# A minibinder against FliJ, one round at a time

The target is the flagellar FliJ protein from Burkholderiales.

Target sequence: MVKSQLQTLIELAESELDVATKSLGRAVKAKDDADAQLTMLVQYRSDYEDKLQNHAQRGLNVAQFANFQAFIGKLDQAIEGQKKIIVDAEYRVKSATLHWQECEKKRLSYQVLIDKNQRQAQLKEAKRDQKQTDELATRTLFYKR

Starting binder, 77 residues: MDKREEIIEIDRKIDKVLLKLFKINMKILDIIGSGGGSSEEEEELEELFKELRRRNKKFDKLKKIMKRLRREIKKER

This is the structural model for those sequences.
Amino acid sequence: MVKSQLQTLIELAESELDVATKSLGRAVKAKDDADAQLTMLVQYRSDYEDKLQNHAQRGLNVAQFANFQAFIGKLDQAIEGQKKIIVDAEYRVKSATLHWQECEKKRLSYQVLIDKNQRQAQLKEAKRDQKQTDELATRTLFYKR
Amino acid sequence: MDKREEIIEIDRKIDKVLLKLFKINMKILDIIGSGGGSSEEEEELEELFKELRRRNKKFDKLKKIMKRLRREIKKER
């Protein structure tokens, strides 16, 4: 079957939409993973701080306590870094959503034209069938006996 | 490598090192809290502190790389 130019265009638009859909899905997954990582880091900090405070009550020496307190600083650094990762991930979801919307809009525009062409072809076929039926009816009536 | 892809990779490495540091620190606290002081516990503590120093050094290196990368992205605005 020979493909029309319009059929080629909608197939390309459908392919671009599929790529955009998968890209959006990856962006959403990355955002969800980034959120989960922040939750885990906050929990690590909480668990660690609680454990450290329990041992401080039992008499950690000053050097031991200072070393363990410094690790809370590293957890805080990781938490702040993760918040920046989340901001980036949010931006990527928003960007992928807009791109997806552009691809869908393009696909819909071609689909509208295809539907219009199909309706026009159906109307022409109905007119042709009615004309043929009318010609057969006239011919039959003319030649009756 | 794209700088944003590099940031993601460096962040993954930082998270791995941080998890190892967390586990090492928790083990050290558990051993100290038990109060046993056995020679086996002291040998384990020595190895844990050695690994702690190594992992802290790697964490610091990765954080320096991340700081540089984020500074470079701001300049590209």
């Amino acid at each position: 079957m020979v493909k029309s130019q319009l059929q080629t265009l909608i197939e390309l638009a459908e392919s671009e939409l599929d790529v955009a859909t998968k890209s959006l899905g990856r962006a959403v997954k990355a955002k969800d993973d980034a959120d989960a990582q922040l939750t885990m880091l906050v929990q690590y900090r909480s668990d660690y701080e609680d454990k450290l405070q329990n041992h401080a009550q039992r008499g950690l020496n000053v050097a031991q306590f200072a070393n363990f307190q410094a690790f809370i600083g590293k957890l805080d650094q990781a938490i702040e870094g993760q918040k920046k990762i989340i901001v980036d991930a949010e931006y990527r979801v928003k960007s992928a959503t807009l791109h997806w919307q552009e691809c869908e809009k393009k696909r819909l525009s071609y689909q509208v034209l295809i539907d219009k062409n199909q309706r026009q072809a159906q109307l022409k076929e109905a007119k042709r069938d009615q004309k043929q039926t009318d010609e057969l009816a006239t011919r039959t009536l003319f030649y009756k006996r | 490598m794209d700088k944003r892809e590099e940031i993601i990779e460096i962040d993954r490495k930082i998270d791995k090192v941080l998890l190892k540091l967390f586990k090492i620190n928790m083990k050290i606290l558990d051993i100290i809290g038990s109060g046993g002081g056995s020679s086996e516990e002291e040998e384990e503590l020595e190895e844990l502190f050695k690994e702690l120093r190594r992992r802290n050094k790697k964490f610091d290196k990765l954080k320096k790389i991340m700081k540089r990368l984020r500074r470079e992205i701001k300049k590209e605005r």

All structures and outcomes here are computed predictions, assessed at the binding interface, and none is measured.

## The face of the first helix

Is predicted binding tighter or looser after the binder mutation L29A? Far looser than for the template, the best design so far, which stays unchanged. L29, on the binder's first helix, nestles among the target's Y48, K51, L52, H55 and F68, and its backbone hydrogen-bonds to H55. With alanine, no reliable binding position emerges, probably because a methyl group cannot fill that space.

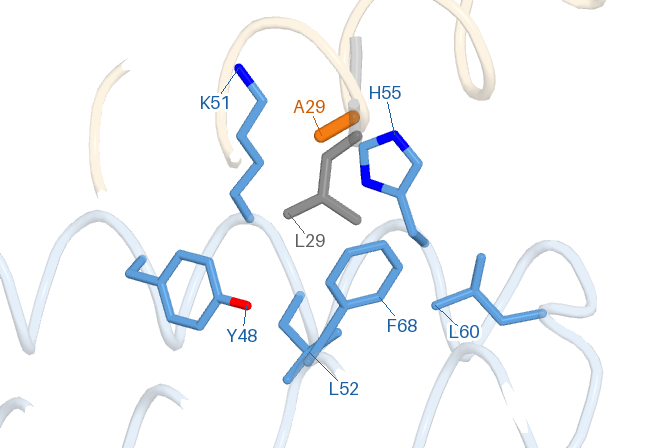
L29A overlaid on the template's pose, with the old side chain gray, the new one orange, and target residues including Y48, H55 and F68 blue. The close-ups each come from a single predicted structure, whose polar contacts are dashed; only those that persist from model to model count as bonds in the text.

Does M26A make the modelled binder hold the target better? No, it binds worse and is dropped. Methionine lies against the target's Y48 and K51, while alanine keeps only K51. The binder's D60 also loses its salt bridge to target K74. Uncovering the tyrosine ring plausibly accounts for part of the cost.

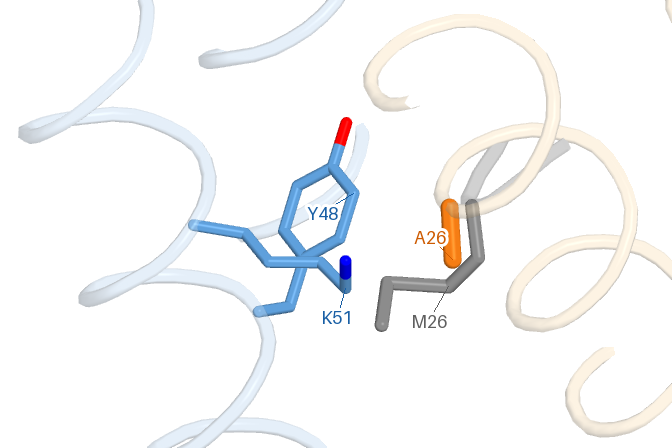
M26A beside the target's Y48 and K51.

Is L18D good or bad for predicted binding? Very bad, and the template stands. Leucine rests on the target's F71, K74 and L75, whereas the aspartate variant has no dependable placement. Burying a charge against this largely oily patch likely costs too much.

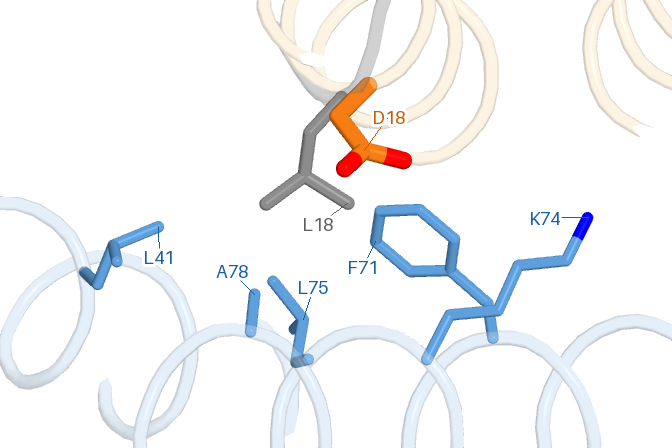
L18D near the target's F71, K74 and L75.

Would you call predicted binding stronger or weaker with I7V and F59V together? Neither; it is about equal, so neither is kept. Binder position 7 only grazes target I85 before and after. On the second helix, valine at 59 merely brushes the target K74 that phenylalanine leaned on. The binder's L18 loses its packing while F22 and N25 gain some, so the changes may offset each other.

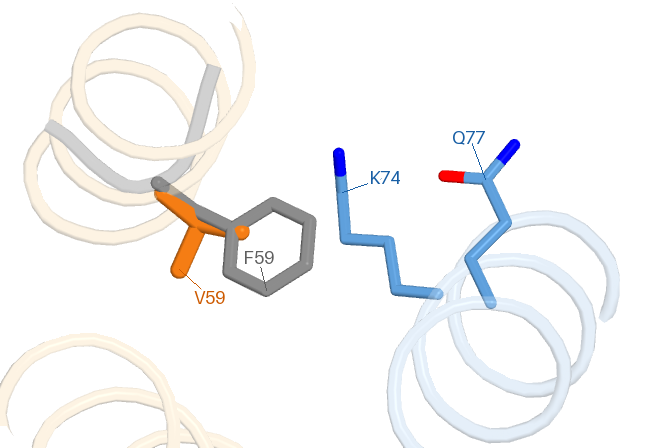
F59V beside the target's K74 and Q77.

Do I32Q and E40K leave predicted affinity increased, decreased or unchanged? Sharply decreased, and both are discarded. The binder's I32 sits against target F68, while E40, on the second helix, has no lasting target contact. The variant cannot be placed with confidence, and this round cannot tell which mutation is responsible.

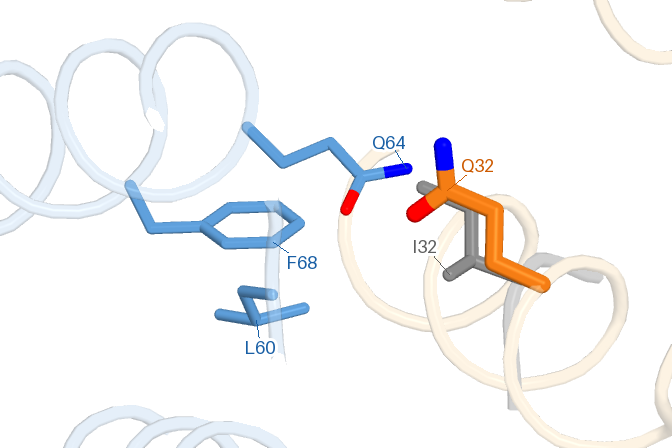
I32Q near the target's L60, Q64 and F68.

Does L19V retain less predicted affinity than the template? No, about the same, and the template stays. Leucine presses on the target's Y44, while the shorter valine only skims Y44 and M40. Close packing here seems to contribute little.

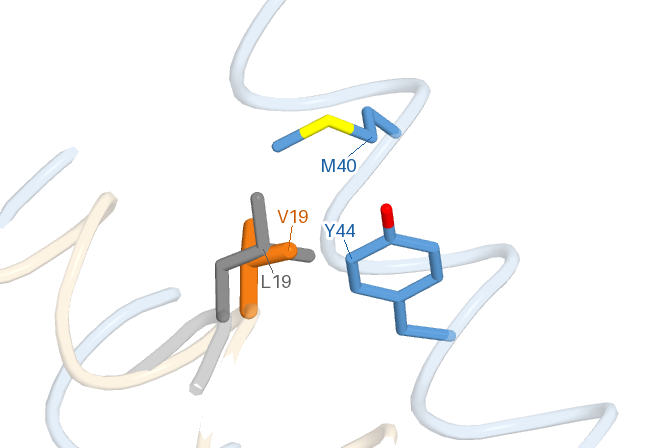
L19V beside the target's M40 and Y44.

## The second helix and the polar edges

Does the model bind more tightly or loosely after F49W? More tightly, and this variant becomes the template. Phenylalanine at this second-helix position makes no steady contact, but tryptophan reaches the target's Q64, N67 and F68. The binder's N25 also gains contact with F68. The larger ring probably spans a gap that phenylalanine leaves open.

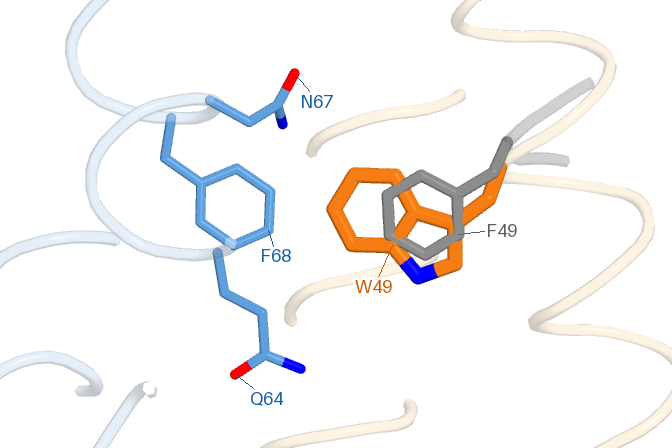
F49W beside the target's Q64, N67 and F68.

Does F59K improve predicted binding? No, it is far worse, and the mutation is dropped. Phenylalanine lies along the target's K74, and with lysine no convincing complex forms. Since valine was tolerated alongside I7V, repulsion between the lysines is a likelier cause than loss of the ring alone.

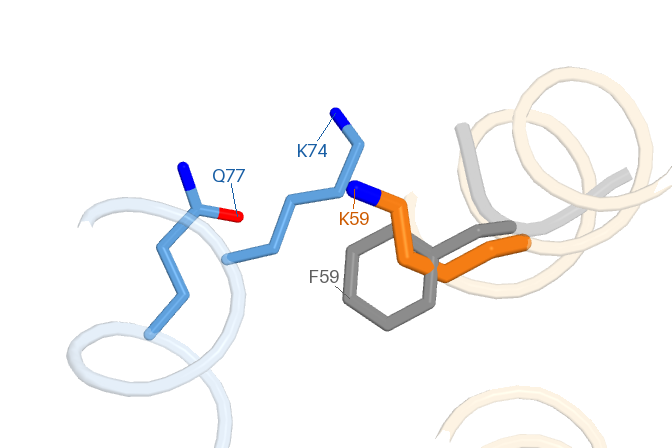
F59K overlaid on the template's pose near the target's K74 and Q77.

Is pairing N56I with F59I good or bad for modelled binding? Very bad, so the template holds. Both original binder residues touch target K74, and the double mutant finds no reliable position. Two branched side chains may fit poorly around that lysine, but their effects cannot be separated.

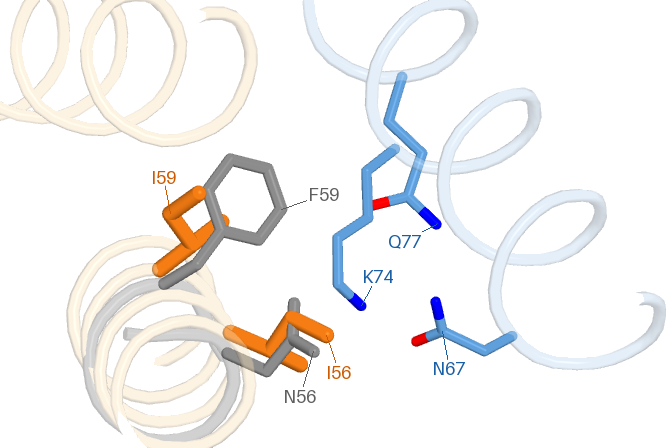
N56I and F59I overlaid on the template's pose near the target's N67, K74 and Q77.

Which word fits predicted binding with D30T and R70G, stronger or weaker? Weaker, by a wide margin, and neither is kept. The binder's D30 forms a salt bridge with target K51, while R70 lightly touches target I85 and D88. The variant's placement is uncertain. Threonine removes a charge pair and glycine tends to destabilize helices, so either could be at fault.

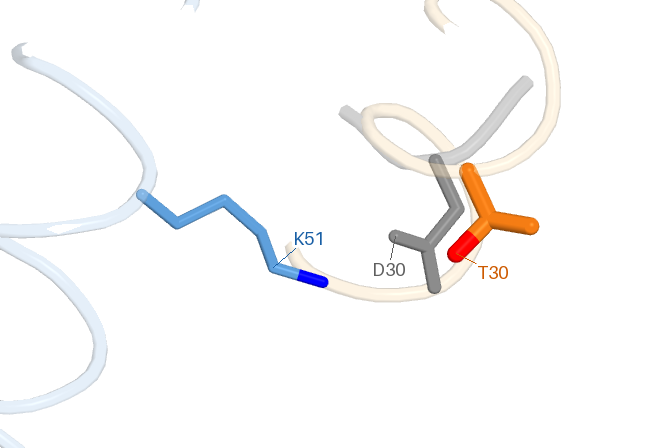
D30T overlaid on the template's pose beside the target's K51.

## Around the target's aromatic patch

How would you classify predicted binding after L21F and L29Y: increased, decreased or unchanged? Greatly decreased, leaving the template in place. The binder's L21 rests on target F71, and L29 fills the space around target Y48, L52 and F68. With both enlarged, no trustworthy arrangement appears. Crowding or burial of the tyrosine hydroxyl could contribute.

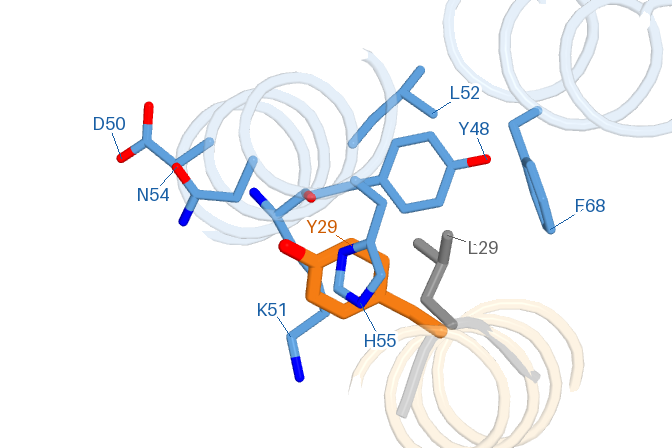
L29Y overlaid on the template's pose among target residues including Y48, L52, H55 and F68.

Does I28D keep less predicted affinity than the template? Yes, far less, and it is set aside. Isoleucine covers part of the target's F68, while the aspartate variant has no well-defined binding position. A carboxylate is probably a poor partner for that nonpolar ring.

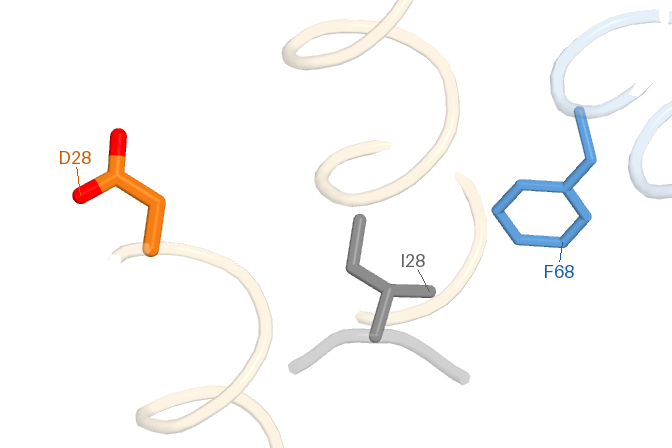
I28D overlaid on the template's pose beside the target's F68.

Is the predicted grip tighter or looser after D15N and L18I? Tighter, and both enter the template. Where the binder's D15 only brushed target Q37, asparagine rests against it and hydrogen-bonds to Q37 and Q82. Isoleucine at 18 keeps target K74 and L75 and trades F71 for A78. The binder's F22, F59 and R70 gain contacts too. An amide suits glutamine partners because it both donates and accepts hydrogen bonds, but neither mutation can be credited alone.

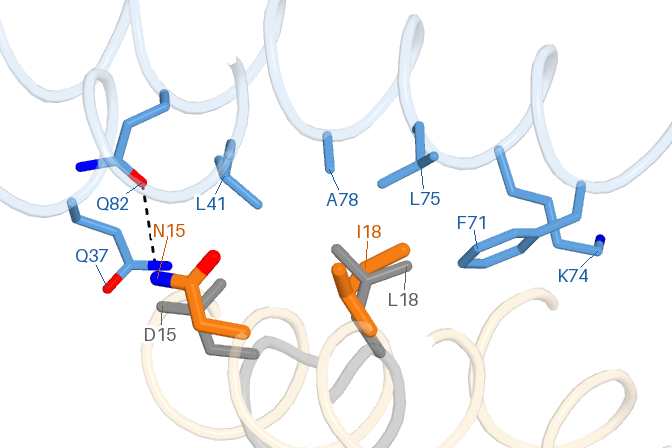
D15N and L18I among target residues including Q37, L75, A78 and Q82.

Do I32T and N56E together help the modelled binder? No, binding stays about the same, and neither is adopted. Threonine leaves target F68 to touch and hydrogen-bond with H55. Glutamate lies against target K74, as asparagine did. Elsewhere, the binder's N15 loses its bond to target Q82 while other packing shifts, so gains and losses may cancel.

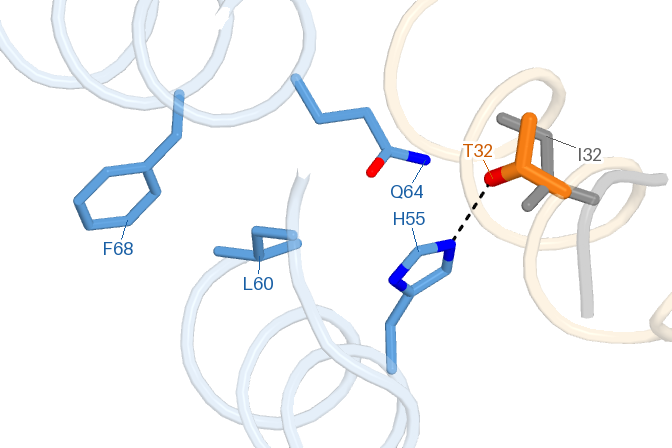
I32T near the target's H55, L60, Q64 and F68.

Is L29F good or bad for predicted affinity? Neither, and the template keeps leucine. Phenylalanine touches the same target residues and preserves the backbone hydrogen bond to H55. The site apparently accepts a large hydrophobic side chain of either shape, so ring bulk alone is an unlikely explanation for the L21F and L29Y result.

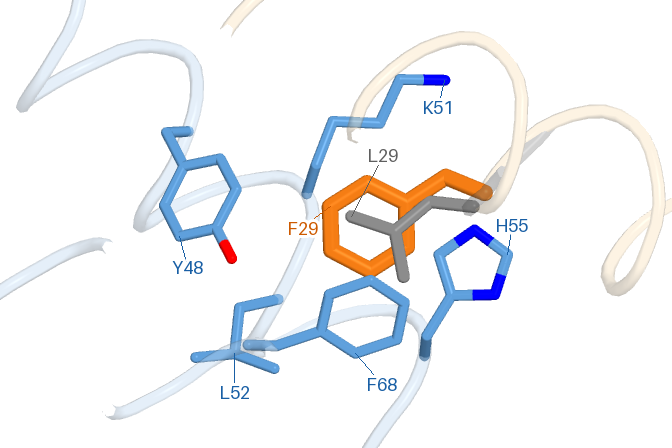
L29F among the target's Y48, K51, L52, H55 and F68.

Would you expect stronger or weaker binding from I32E? Neither; the prediction is about equal, and the template stays. Glutamate gives up target F68 and hydrogen-bonds to Q64. Position 32 seems able to exchange packing for a polar contact. That casts suspicion on E40K in the earlier round with I32Q, although both the substitution and the template differed.

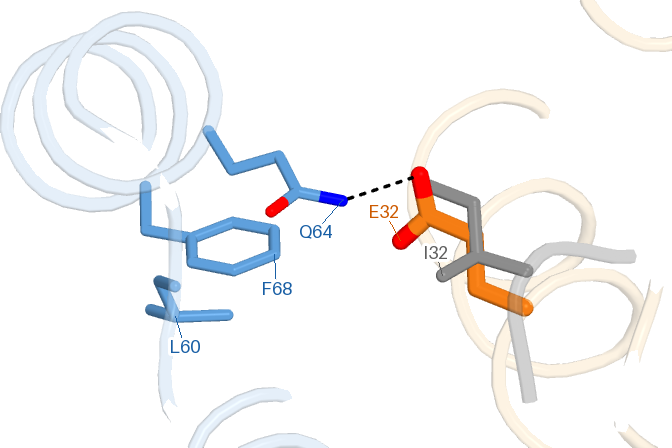
I32E near the target's L60, Q64 and F68.

Is predicted binding increased, decreased or unchanged by F22L? Essentially unchanged, so it is not carried forward. Phenylalanine touches the target's Y44, D47, Y48 and F71, and leucine keeps all but D47, which the binder's M26 picks up. Hydrophobic coverage appears to matter more here than aromaticity.

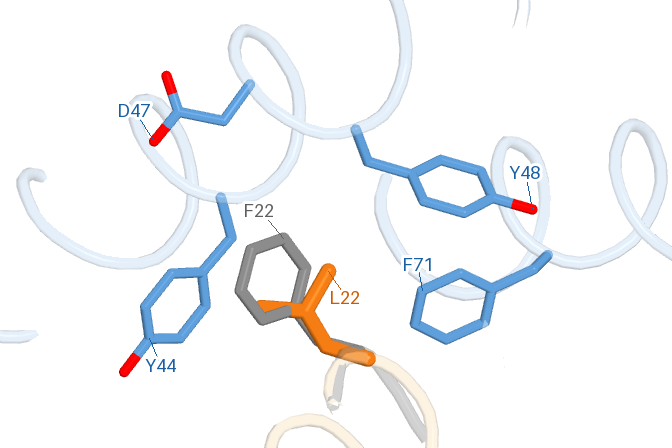
F22L among the target's Y44, D47, Y48 and F71.

Does L21F on its own retain less predicted affinity than the template? Yes, and it is dropped. Phenylalanine keeps leucine's contact with target F71 and adds K74, while the binder's N56 switches from packing against K74 to hydrogen-bonding with it. These contacts do not clearly explain the decline.

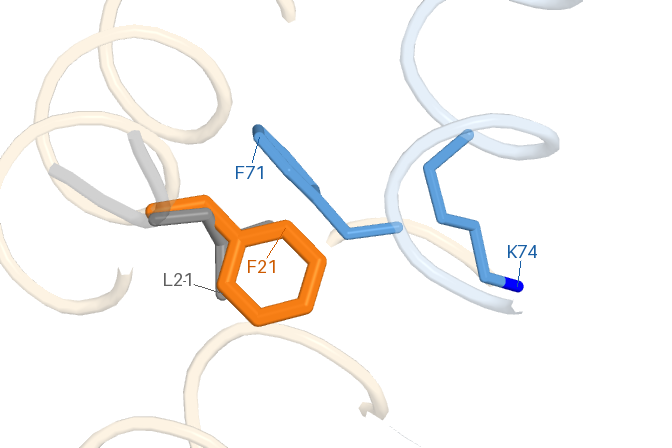
L21F beside the target's F71 and K74.

Is modelled binding tighter or looser with I18W and F59L? Much looser, and the template stays. Tryptophan keeps isoleucine's contacts and adds target L41 and F71, but leucine at 59 loses hold of target K74 and Q77. The binder's D11 also leaves target I85, and N15 loses its bond to Q82. The bulky ring may push the helix out of place, though neither mutation is tested alone.

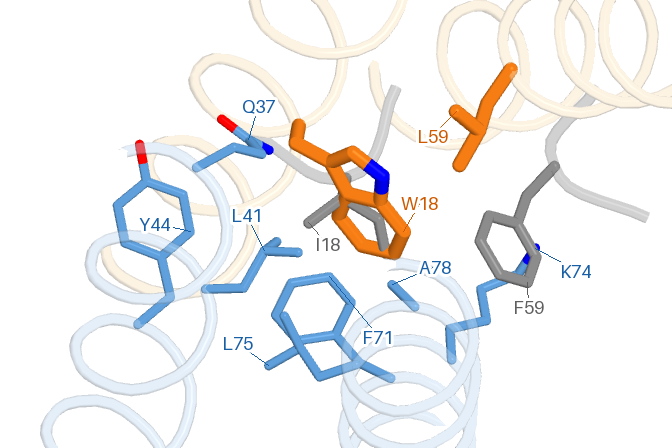
I18W and F59L with target residues including L41, F71, K74 and L75.

## The interface as a whole

The best design carries D15N, L18I and F49W. It is predicted to bind far better than the start, with a confidently modelled interface.

Final sequence: MDKREEIIEIDRKINKVILKLFKINMKILDIIGSGGGSSEEEEELEELWKELRRRNKKFDKLKKIMKRLRREIKKER

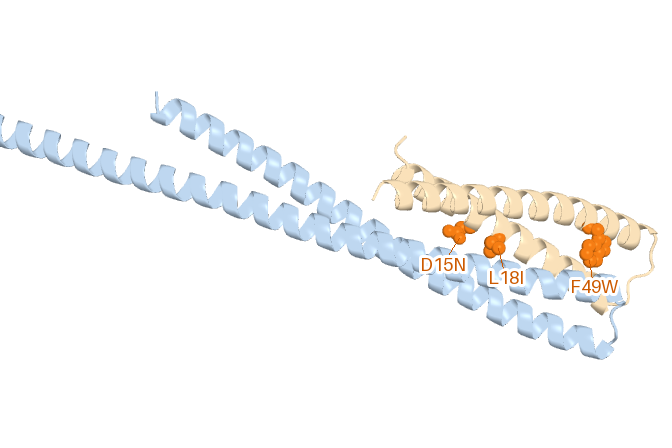
The final complex, with the target pale blue, the binder pale orange and the mutated side chains as orange spheres.

The predictions favor a hydrophobic stripe on the binder's first helix, covering the target's Y48, F68, F71 and L75. That means leucine or isoleucine at 18, leucine at 21, methionine at 26, isoleucine at 28, and leucine or phenylalanine at 22 and 29. Positions 19 and 32 are more forgiving. On the second helix, they favor tryptophan at 49, reaching target N67 and F68, and retaining F59 beside target K74.

Around this core, the favored design pairs binder N15 with target Q37 and Q82, and forms salt bridges from binder D30, D60 and R70 to target K51, K74 and D88, respectively. None of these polar contacts is tested in isolation.

The predictions argue against aspartate at binder positions 18 or 28, alanine at 26 or 29, phenylalanine at 21, and lysine at 59, where it faces the target's own K74.